Biochemist: The target is a MarR family DNA-binding transcriptional regulator from Alphaproteobacteria, possibly a single domain: MTDRLLLEEFLPYRLVRASELVSRRFAARYRAAYGISRSEWRTFAILGQLQRTTATEIGRQSTMHKTKVSRAVASLETRGWLTRHVDEVDRRIEWLTLTASGAKVYAELAELARSFQKELADELGPDAAAALDKSLGAVEARFSVTQA

The starting design is an 85-residue minibinder: MSARSRELYARIAESLGGSVGAEDFTALAVLIYYVDRIERGVDPEKYARELRELIREDREQLRRLAEQSPAVRELMERARRALAR

A model of the two together, with the target as the first chain:
């Protein structure tokens, strides 16, 4: 009876489940507003934050497989929200930037994300939100080699 | 991306609208991108490989979408011709 591992109490499993629950709620918002997938949202959010980057850097920051990143970039380019440019000095480098349309969509998605973040904190309540933030910070600090 | 490919994307978005989910639109947008790259000769061997893999992985999804939209059927025919090069 007590021989079994209770996954609901196993921290790695719990973190994945909690992330999925929270992310699913936000995904409903951007799916409704723009019809984009989670991979597209994650890719687009990183590009908008950095303003100019590469698919390799997006993969590194998101921990997404390069195939998922490549397809998200392709889709966002088809939508007309990003463009790519080969570096004039090192042709192995392909820069991604937002188009004018992409910048507008990004600003709207960023506001949607900020609104969601505030709503989530309110639903959790100030004590739970603060405790969660502190605990996540402790995990990141303890297990991150490069502080980020 | 060519104007022809952007026009096809617009027709696909119009014909499918709210009847399909975000993952379906993503798959079609990627497929358009790969076909457009092959047709324009931009790294065509790479994108032909990517296109074959996408079609193999998403065969049932693409078949169902093609049943719903003549524009998707047109895209699949373009994909077939692009791969025959």
């Amino acid at each position: 009876m007590t021989d079994r591992l209770l996954l609901e109490e196993f921290l790695p499993y719990r973190l994945v489940r909690a992330s999925e629950l929270v992310s699913r709620r936000f995904a409903a918002r951007y799916r409704a507003a723009y019809g984009i997938s989670r991979s597209e949202w994650r890719t687009f959010a990183i590009l908008g934050q950095l303003q100019r980057t590469t698919a390799t850097e997006i993969g590194r920051q998101s921990t997404m497989h390069k195939t998922k990143v490549s397809r998200a970039v392709a889709s966002l380019e088809t939508r007309g929200w990003l463009t790519r440019h080969v570096d004039e000095v090192d042709r192995r480098i392909e820069w991604l930037t937002l188009t004018a349309s992409g910048a507008k969509v990004y600003a709207e998605l960023a506001e949607l994300a900020r609104s969601f973040q505030k709503e989530l904190a309110d639903e959790l309540g100030p004590d739970a939100a603060a405790a969660l933030d502190k605990s996540l910070g402790a995990v990141e600090a303890r297990f991150s080699v490069t502080q980020a | 991306m060519s104007a022809r490919s952007r026009e096809l994307y617009a027709r696909i978005a119009e014909s499918l609208g709210g009847s399909v989910g975000a993952e379906d639109f993503t798959a079609l947008a990627v497929l358009i991108y790969y076909v457009d790259r092959i047709e324009r000769g931009v790294d065509p061997e790479k994108y032909a490989r990517e296109l074959r893999e996408l079609i193999r992985e998403d065969r049932e999804q693409l078949r169902r979408l093609a049943e719903q939209s003549p524009a998707v059927r047109e895209l699949m025919e373009r994909a077939r011709r692009a791969l025959a090069r």

Where do they meet?

Structural biologist: Mainly where the binder's second helix lies against the target's helical stretch from Ser70 to Arg79 and a patch between Arg31 and Glu40. All structures and binding outcomes here are computed, not measured. Each step mutates the best design so far, the reference.

Biochemist: Tell me plainly whether A22H helps or harms binding.

Structural biologist: It harms predicted binding greatly. Binder Ala22, on helix 2, nestles against target Arg31, Gly35 and Ile36. Histidine is probably too bulky there, and no reliable binding arrangement emerges.

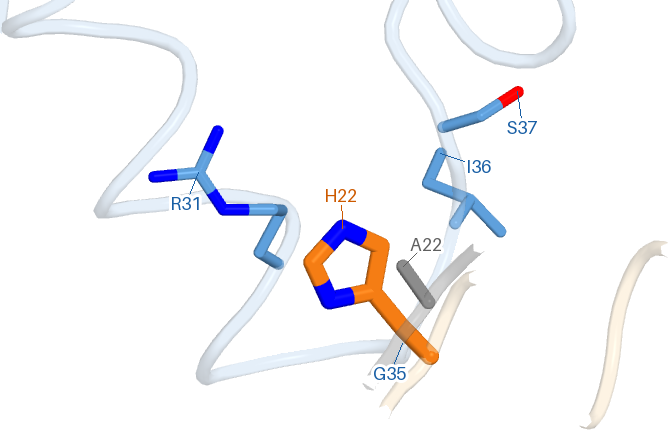
A22H beside target Arg31, Gly35, Ile36 and Ser37, with the old side chain gray, the new one orange and target residues blue. In every panel, a dashed line is a polar contact in that particular model; the text goes by what most predictions agree on, which may be fewer bonds.

Biochemist: Hypothetically, would E23D+L54R make binding worse or better?

Structural biologist: Worse, by prediction. Binder Glu23 grazes target Ser37 and Arg38, and Leu54, on helix 3, grazes target Arg71. The variant's placement is uncertain. Two arginines might repel, but either mutation could be responsible.

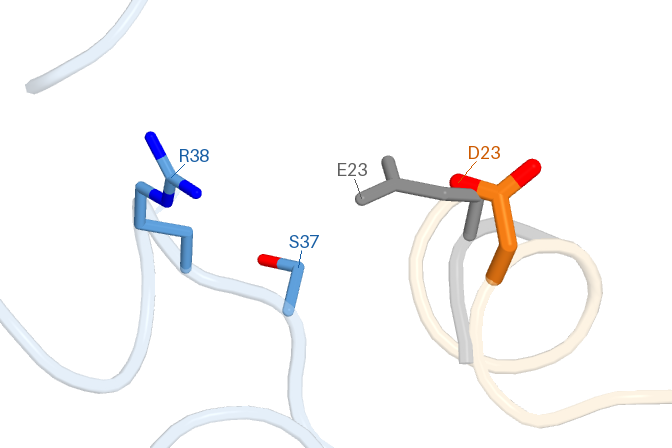
E23D near target Ser37 and Arg38, overlaid on the earlier pose.

Biochemist: Is Y9L an improvement over the reference?

Structural biologist: No, it's a large predicted setback. Binder Tyr9, on helix 1, rests against target Thr78 and Arg79. Leucine gives no convincing complex, perhaps because it lacks the ring's reach.

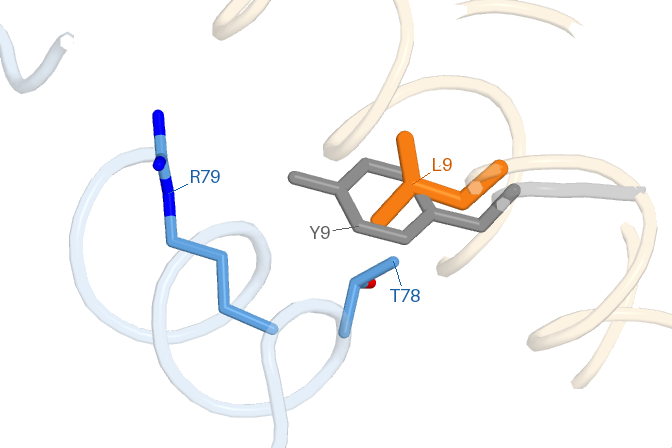
Y9L beside target Thr78 and Arg79.

Biochemist: Would A22S likely compromise the binder's hold?

Structural biologist: Yes, the predicted hold weakens, with no dependable docking. Serine is scarcely larger than alanine, but burying its hydroxyl against target Arg31, Gly35 and Ile36 may be costly.

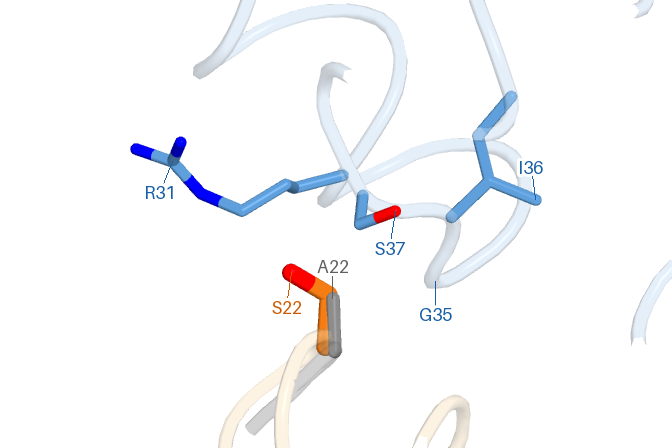
A22S beside target Arg31, Gly35, Ile36 and Ser37.

Biochemist: If we introduce R6Y+L54E, should we expect improvement?

Structural biologist: No, expect a steep decline. Binder Arg6, on helix 1, has no steady partner, and Leu54 only brushes target Arg71. Glutamate could in principle pair with that arginine, but no trustworthy complex appears, and the contacts don't explain the loss.

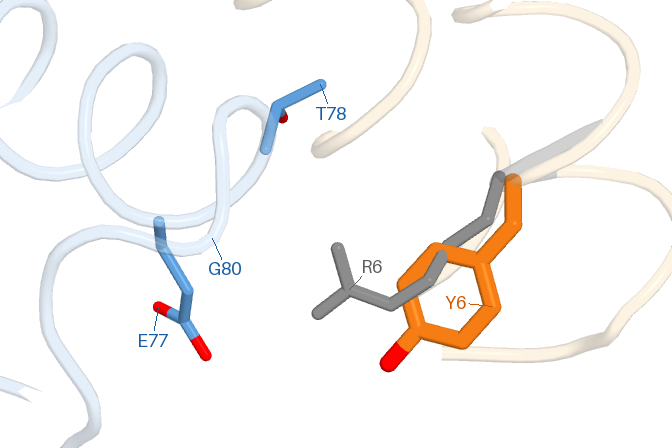
R6Y near target Glu77, Thr78 and Gly80, overlaid on the earlier pose.

Biochemist: Plainly, does R6N+Y9Q help or harm?

Structural biologist: It harms modelled binding severely, leaving the pose unresolved. Losing the binder's Tyr9 ring from target Thr78 and Arg79 is a plausible cause, echoing Y9L, though R6N may contribute.

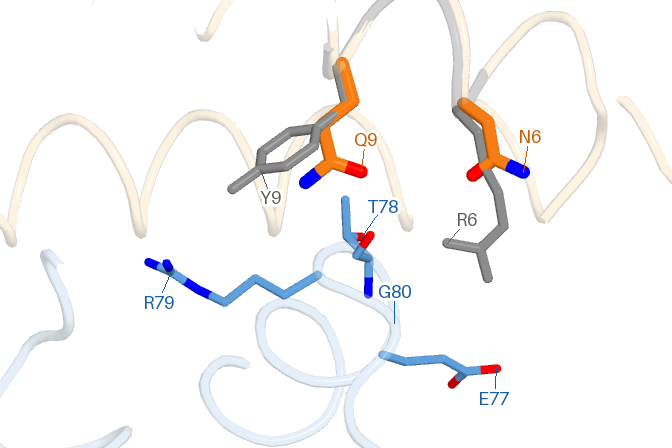
R6N+Y9Q near target Glu77, Thr78, Arg79 and Gly80, overlaid on the earlier pose.

Biochemist: Would T26D+Y33M make the binder worse or better?

Structural biologist: Far worse, in the prediction. Binder Thr26 hydrogen-bonds to target Glu40, which aspartate would probably repel. Further along helix 2, Tyr33 lies against target Ala74 and Glu77 and hydrogen-bonds to Glu77 and Arg84; methionine lacks its hydroxyl. No clear pose remains, and the two effects can't be separated.

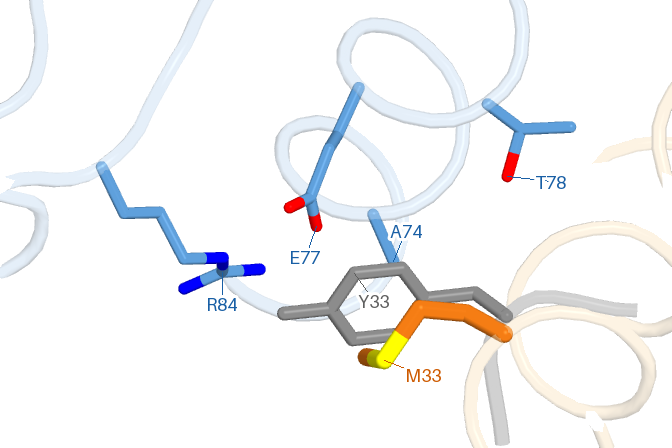
Y33M beside target Ala74, Glu77, Thr78 and Arg84.

Biochemist: Does M1Q+V30Q improve on the reference?

Structural biologist: No, predicted binding falls sharply. The binder's terminal Met1 touches target Thr78, and Val30, on helix 2, sits against target Arg71 and Ser75. Polar glutamines may spoil either contact, though the variant can't be placed reliably.

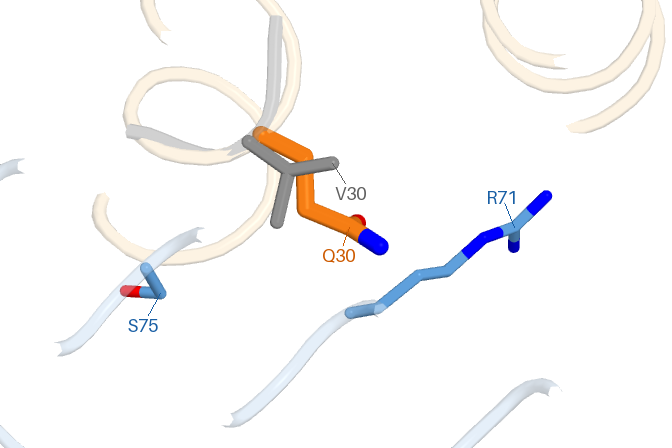
V30Q near target Arg71 and Ser75, overlaid on the earlier pose.

Biochemist: Is E23D+Y33W likely to compromise the hold?

Structural biologist: Yes, a weaker hold is predicted, without a settled pose. Tryptophan may not reproduce tyrosine's hydrogen bonds to target Glu77 and Arg84. However, E23D also shortens the binder's reach toward target Ser37 and Arg38.

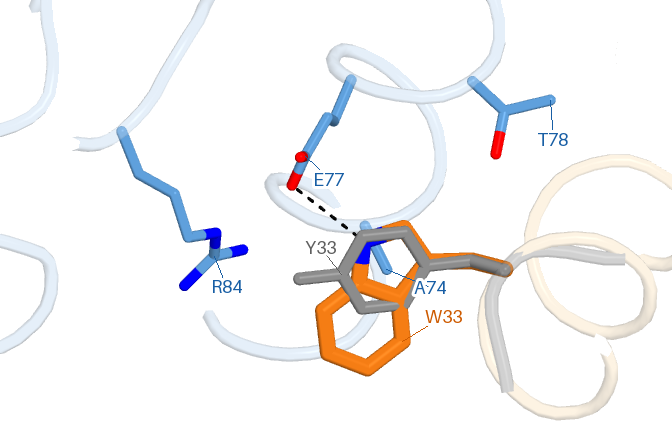
Y33W beside target Ala74, Glu77, Thr78 and Arg84.

Biochemist: With A22Y+F25W, should we expect improvement?

Structural biologist: No, expect a large decline, with no credible docking. Binder Phe25 only skims target Gly35 and Arg79. Tyrosine probably overfills Ala22's snug site, as histidine seems to, but the tryptophan could also matter.

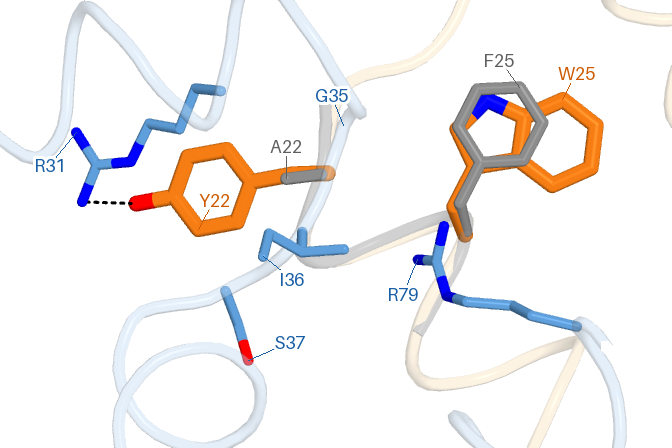
A22Y+F25W beside target Arg31, Gly35, Ile36, Ser37 and Arg79.

Biochemist: Tell me whether Y33V alone helps or harms.

Structural biologist: It harms computed binding badly, and the placement becomes uncertain. Valine can't make the hydrogen bonds to target Glu77 and Arg84, and its branching near the backbone may suit the binder's helix poorly.

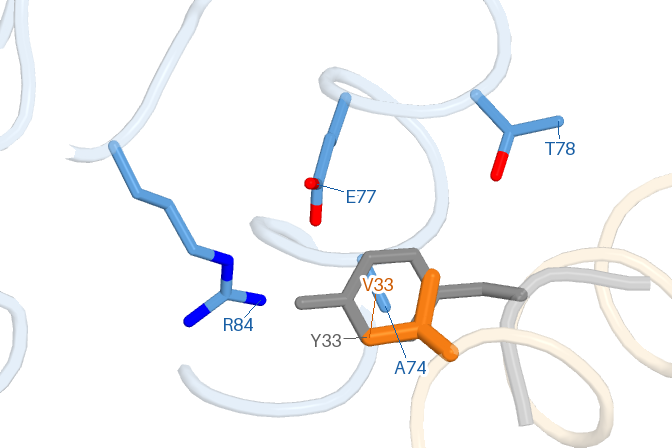
Y33V beside target Ala74, Glu77, Thr78 and Arg84.

Biochemist: Hypothetically, is binding worse or better with Y33L+D58E?

Structural biologist: Worse, as modelled, again without a firm pose. Leucine suits helices, but it gives up tyrosine's hydrogen bonds and may fit awkwardly against target Ala74. Binder Asp58, on helix 3, has no lasting target contact, and its mutation's share is unknown.

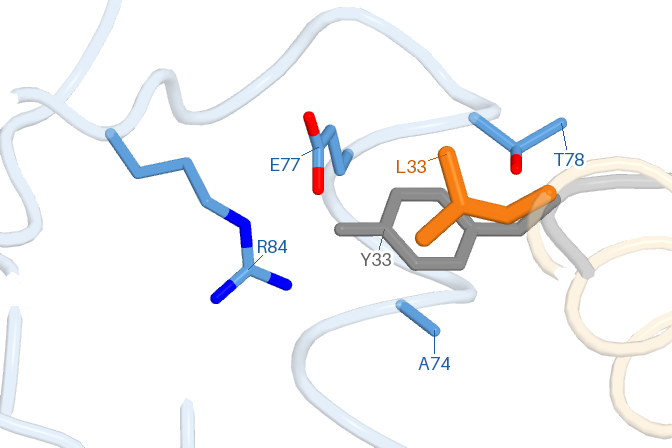
Y33L beside target Ala74, Glu77, Thr78 and Arg84.

Biochemist: Is Y33A+E53Q an improvement over the reference?

Structural biologist: Yes, a predicted improvement, and both mutations enter the reference. Binder Ala33 keeps the contact with target Ala74 while giving up Glu77 and Arg84. Gln53, on binder helix 3, grazes target Arg71 just as glutamate does. Perhaps a small, helix-favoring residue seats well enough to offset the lost hydrogen bonds, but neither mutation is tested alone.

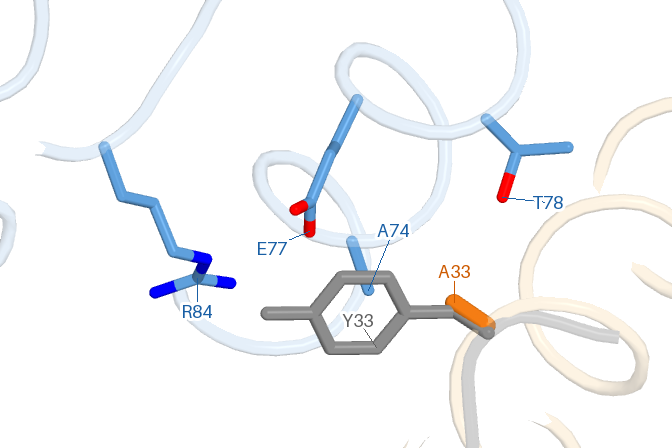
Y33A beside target Ala74, Glu77, Thr78 and Arg84.

Biochemist: Would E23Q+T26D likely compromise the hold?

Structural biologist: Yes, severely, and the predicted pose becomes unreliable. In this reference, binder Glu23 forms a salt bridge with target Arg31, which neutral glutamine can't retain. T26D again puts a negative charge by target Glu40. Either could hurt.

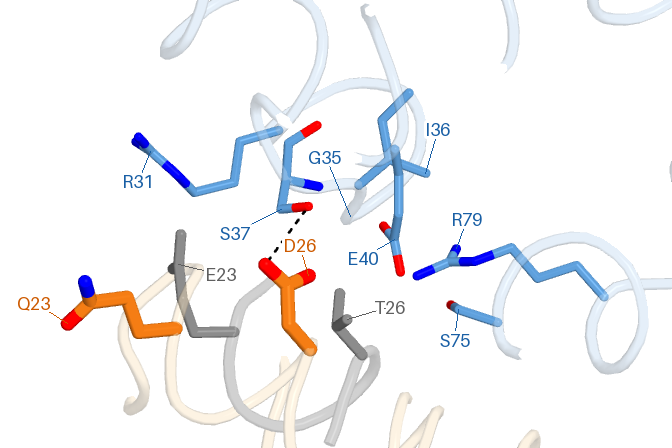
E23Q+T26D with target residues including Arg31, Ser37 and Glu40.

Biochemist: If we introduce F25R, should the binder improve?

Structural biologist: Yes, improvement is expected, and F25R is carried forward. Like phenylalanine, binder Arg25 only skims target Gly35 and Arg79, so the contacts don't explain the gain. A flexible, charged side chain may simply suit the interface's edge.

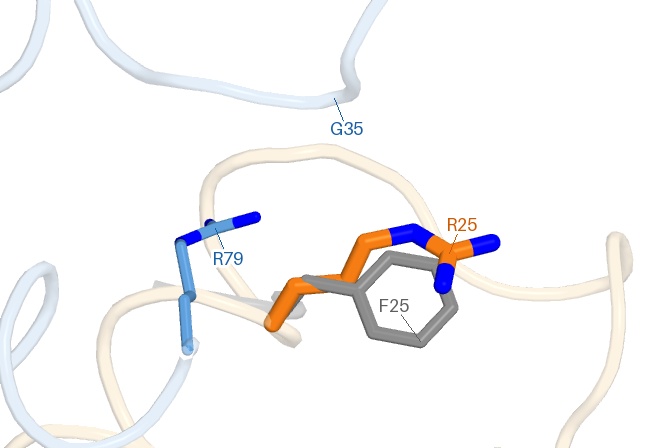
F25R beside target Gly35 and Arg79.

Biochemist: Plainly, does D58Y+S69N help or harm?

Structural biologist: It helps predicted binding, so both join the reference. Binder Tyr58 now brushes target Arg71, whereas aspartate has no steady partner. Binder loop position 69 makes no consistent contact either way, and Glu23 loses its salt bridge to target Arg31. The ring may help, but so light a contact hardly establishes the cause.

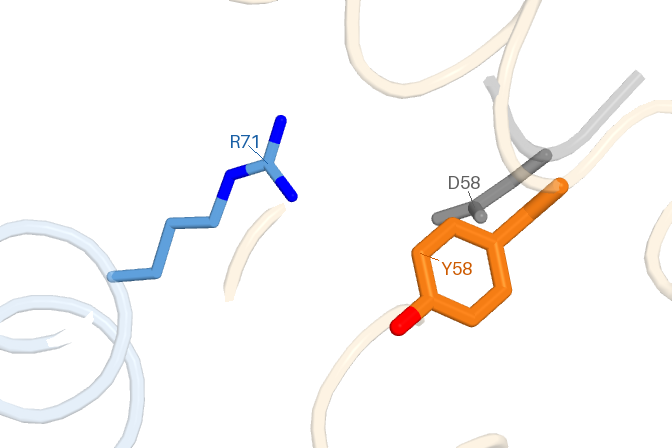
D58Y beside target Arg71.

Biochemist: Would Y9W+Y34D make binding worse or better?

Structural biologist: Far worse, by prediction. Binder Trp9 leaves target Thr78 and Arg79 for Val89 and Asp90, hydrogen-bonding to Val89's backbone. Binder Asp34 loses tyrosine's faint contacts with target Ser70, Arg71 and Ala74. Elsewhere, binder Ala22 parts from target Arg31 and Ile36, and binder Val30 from target Ser75, suggesting that the pair unseats helix 2.

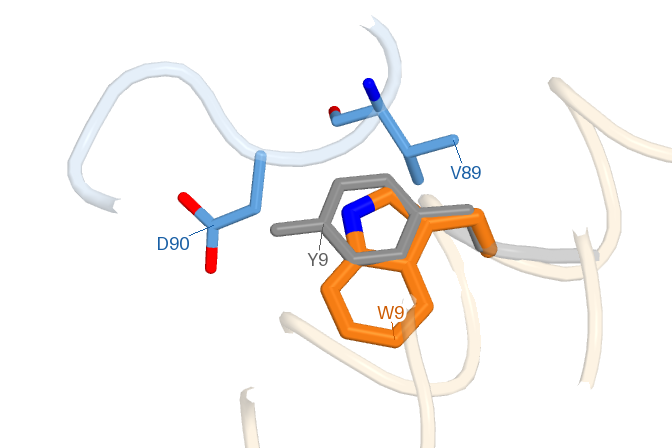
Y9W near target Val89 and Asp90, with the old binder overlaid on the new pose.

Biochemist: Does E23G+A33M improve on the reference?

Structural biologist: No, it's a big step backward in predicted binding. The binder docks differently, with Met33 against target Trp95 instead of Ala74, and Gly23 losing glutamate's light touch on target Ser37. Methionine may crowd the original site, while glycine may loosen helix 2.

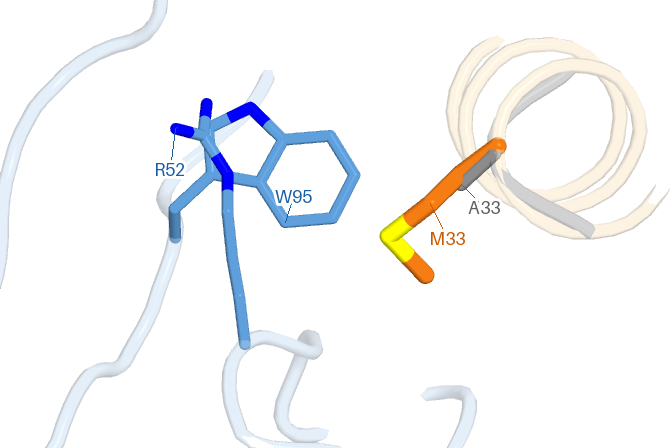
A33M near target Arg52 and Trp95, with the old binder overlaid on the new pose.

Biochemist: Which design comes out best overall?

Structural biologist: The one carrying F25R+Y33A+E53Q+D58Y+S69N, predicted to bind far better than the start, with a confidently modelled interface: MSARSRELYARIAESLGGSVGAEDRTALAVLIAYVDRIERGVDPEKYARELRQLIREYREQLRRLAEQNPAVRELMERARRALAR

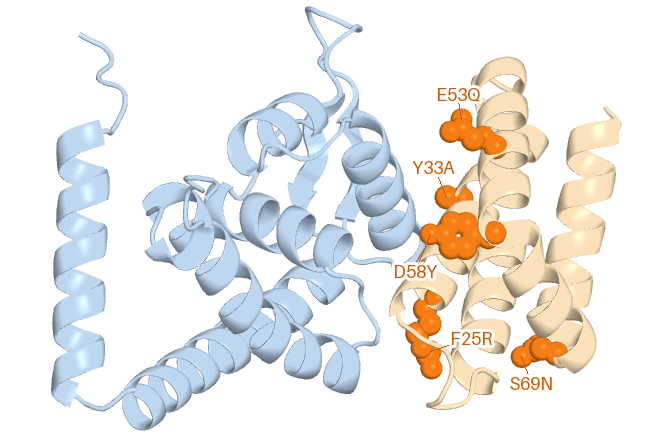
The final complex, with the target pale blue, the binder pale orange and side chains that differ from the start as orange spheres.

Biochemist: So what does this target want from a binder?

Structural biologist: The predictions favor a closely seated helix 2 with compact side chains: Ala22 against target Arg31 and Ile36, Thr26 hydrogen-bonded to target Glu40, Val30 against target Arg71 and Ser75, and Ala33 on target Ala74. Binder Met1, Tyr9, Ala29 and Ile32 gather around target Thr78, and every variant replacing Tyr9 fares much worse.

Around that core, the final model pairs binder Glu57 with target Arg71 and binder Arg37 with target Glu77, although target Arg84 remains a like-charged neighbor of Arg37. Binder Leu54 rests on target Arg71, and Arg25, favored over phenylalanine, on target Gly35.

The predictions argue against bulk or polarity at binder position 22, leucine at 9 and valine at 33. With less certainty, because the evidence comes from paired mutations, they also disfavor aspartate at 26, glutamine at 30, a charge at 54 and larger nonpolar replacements at 33.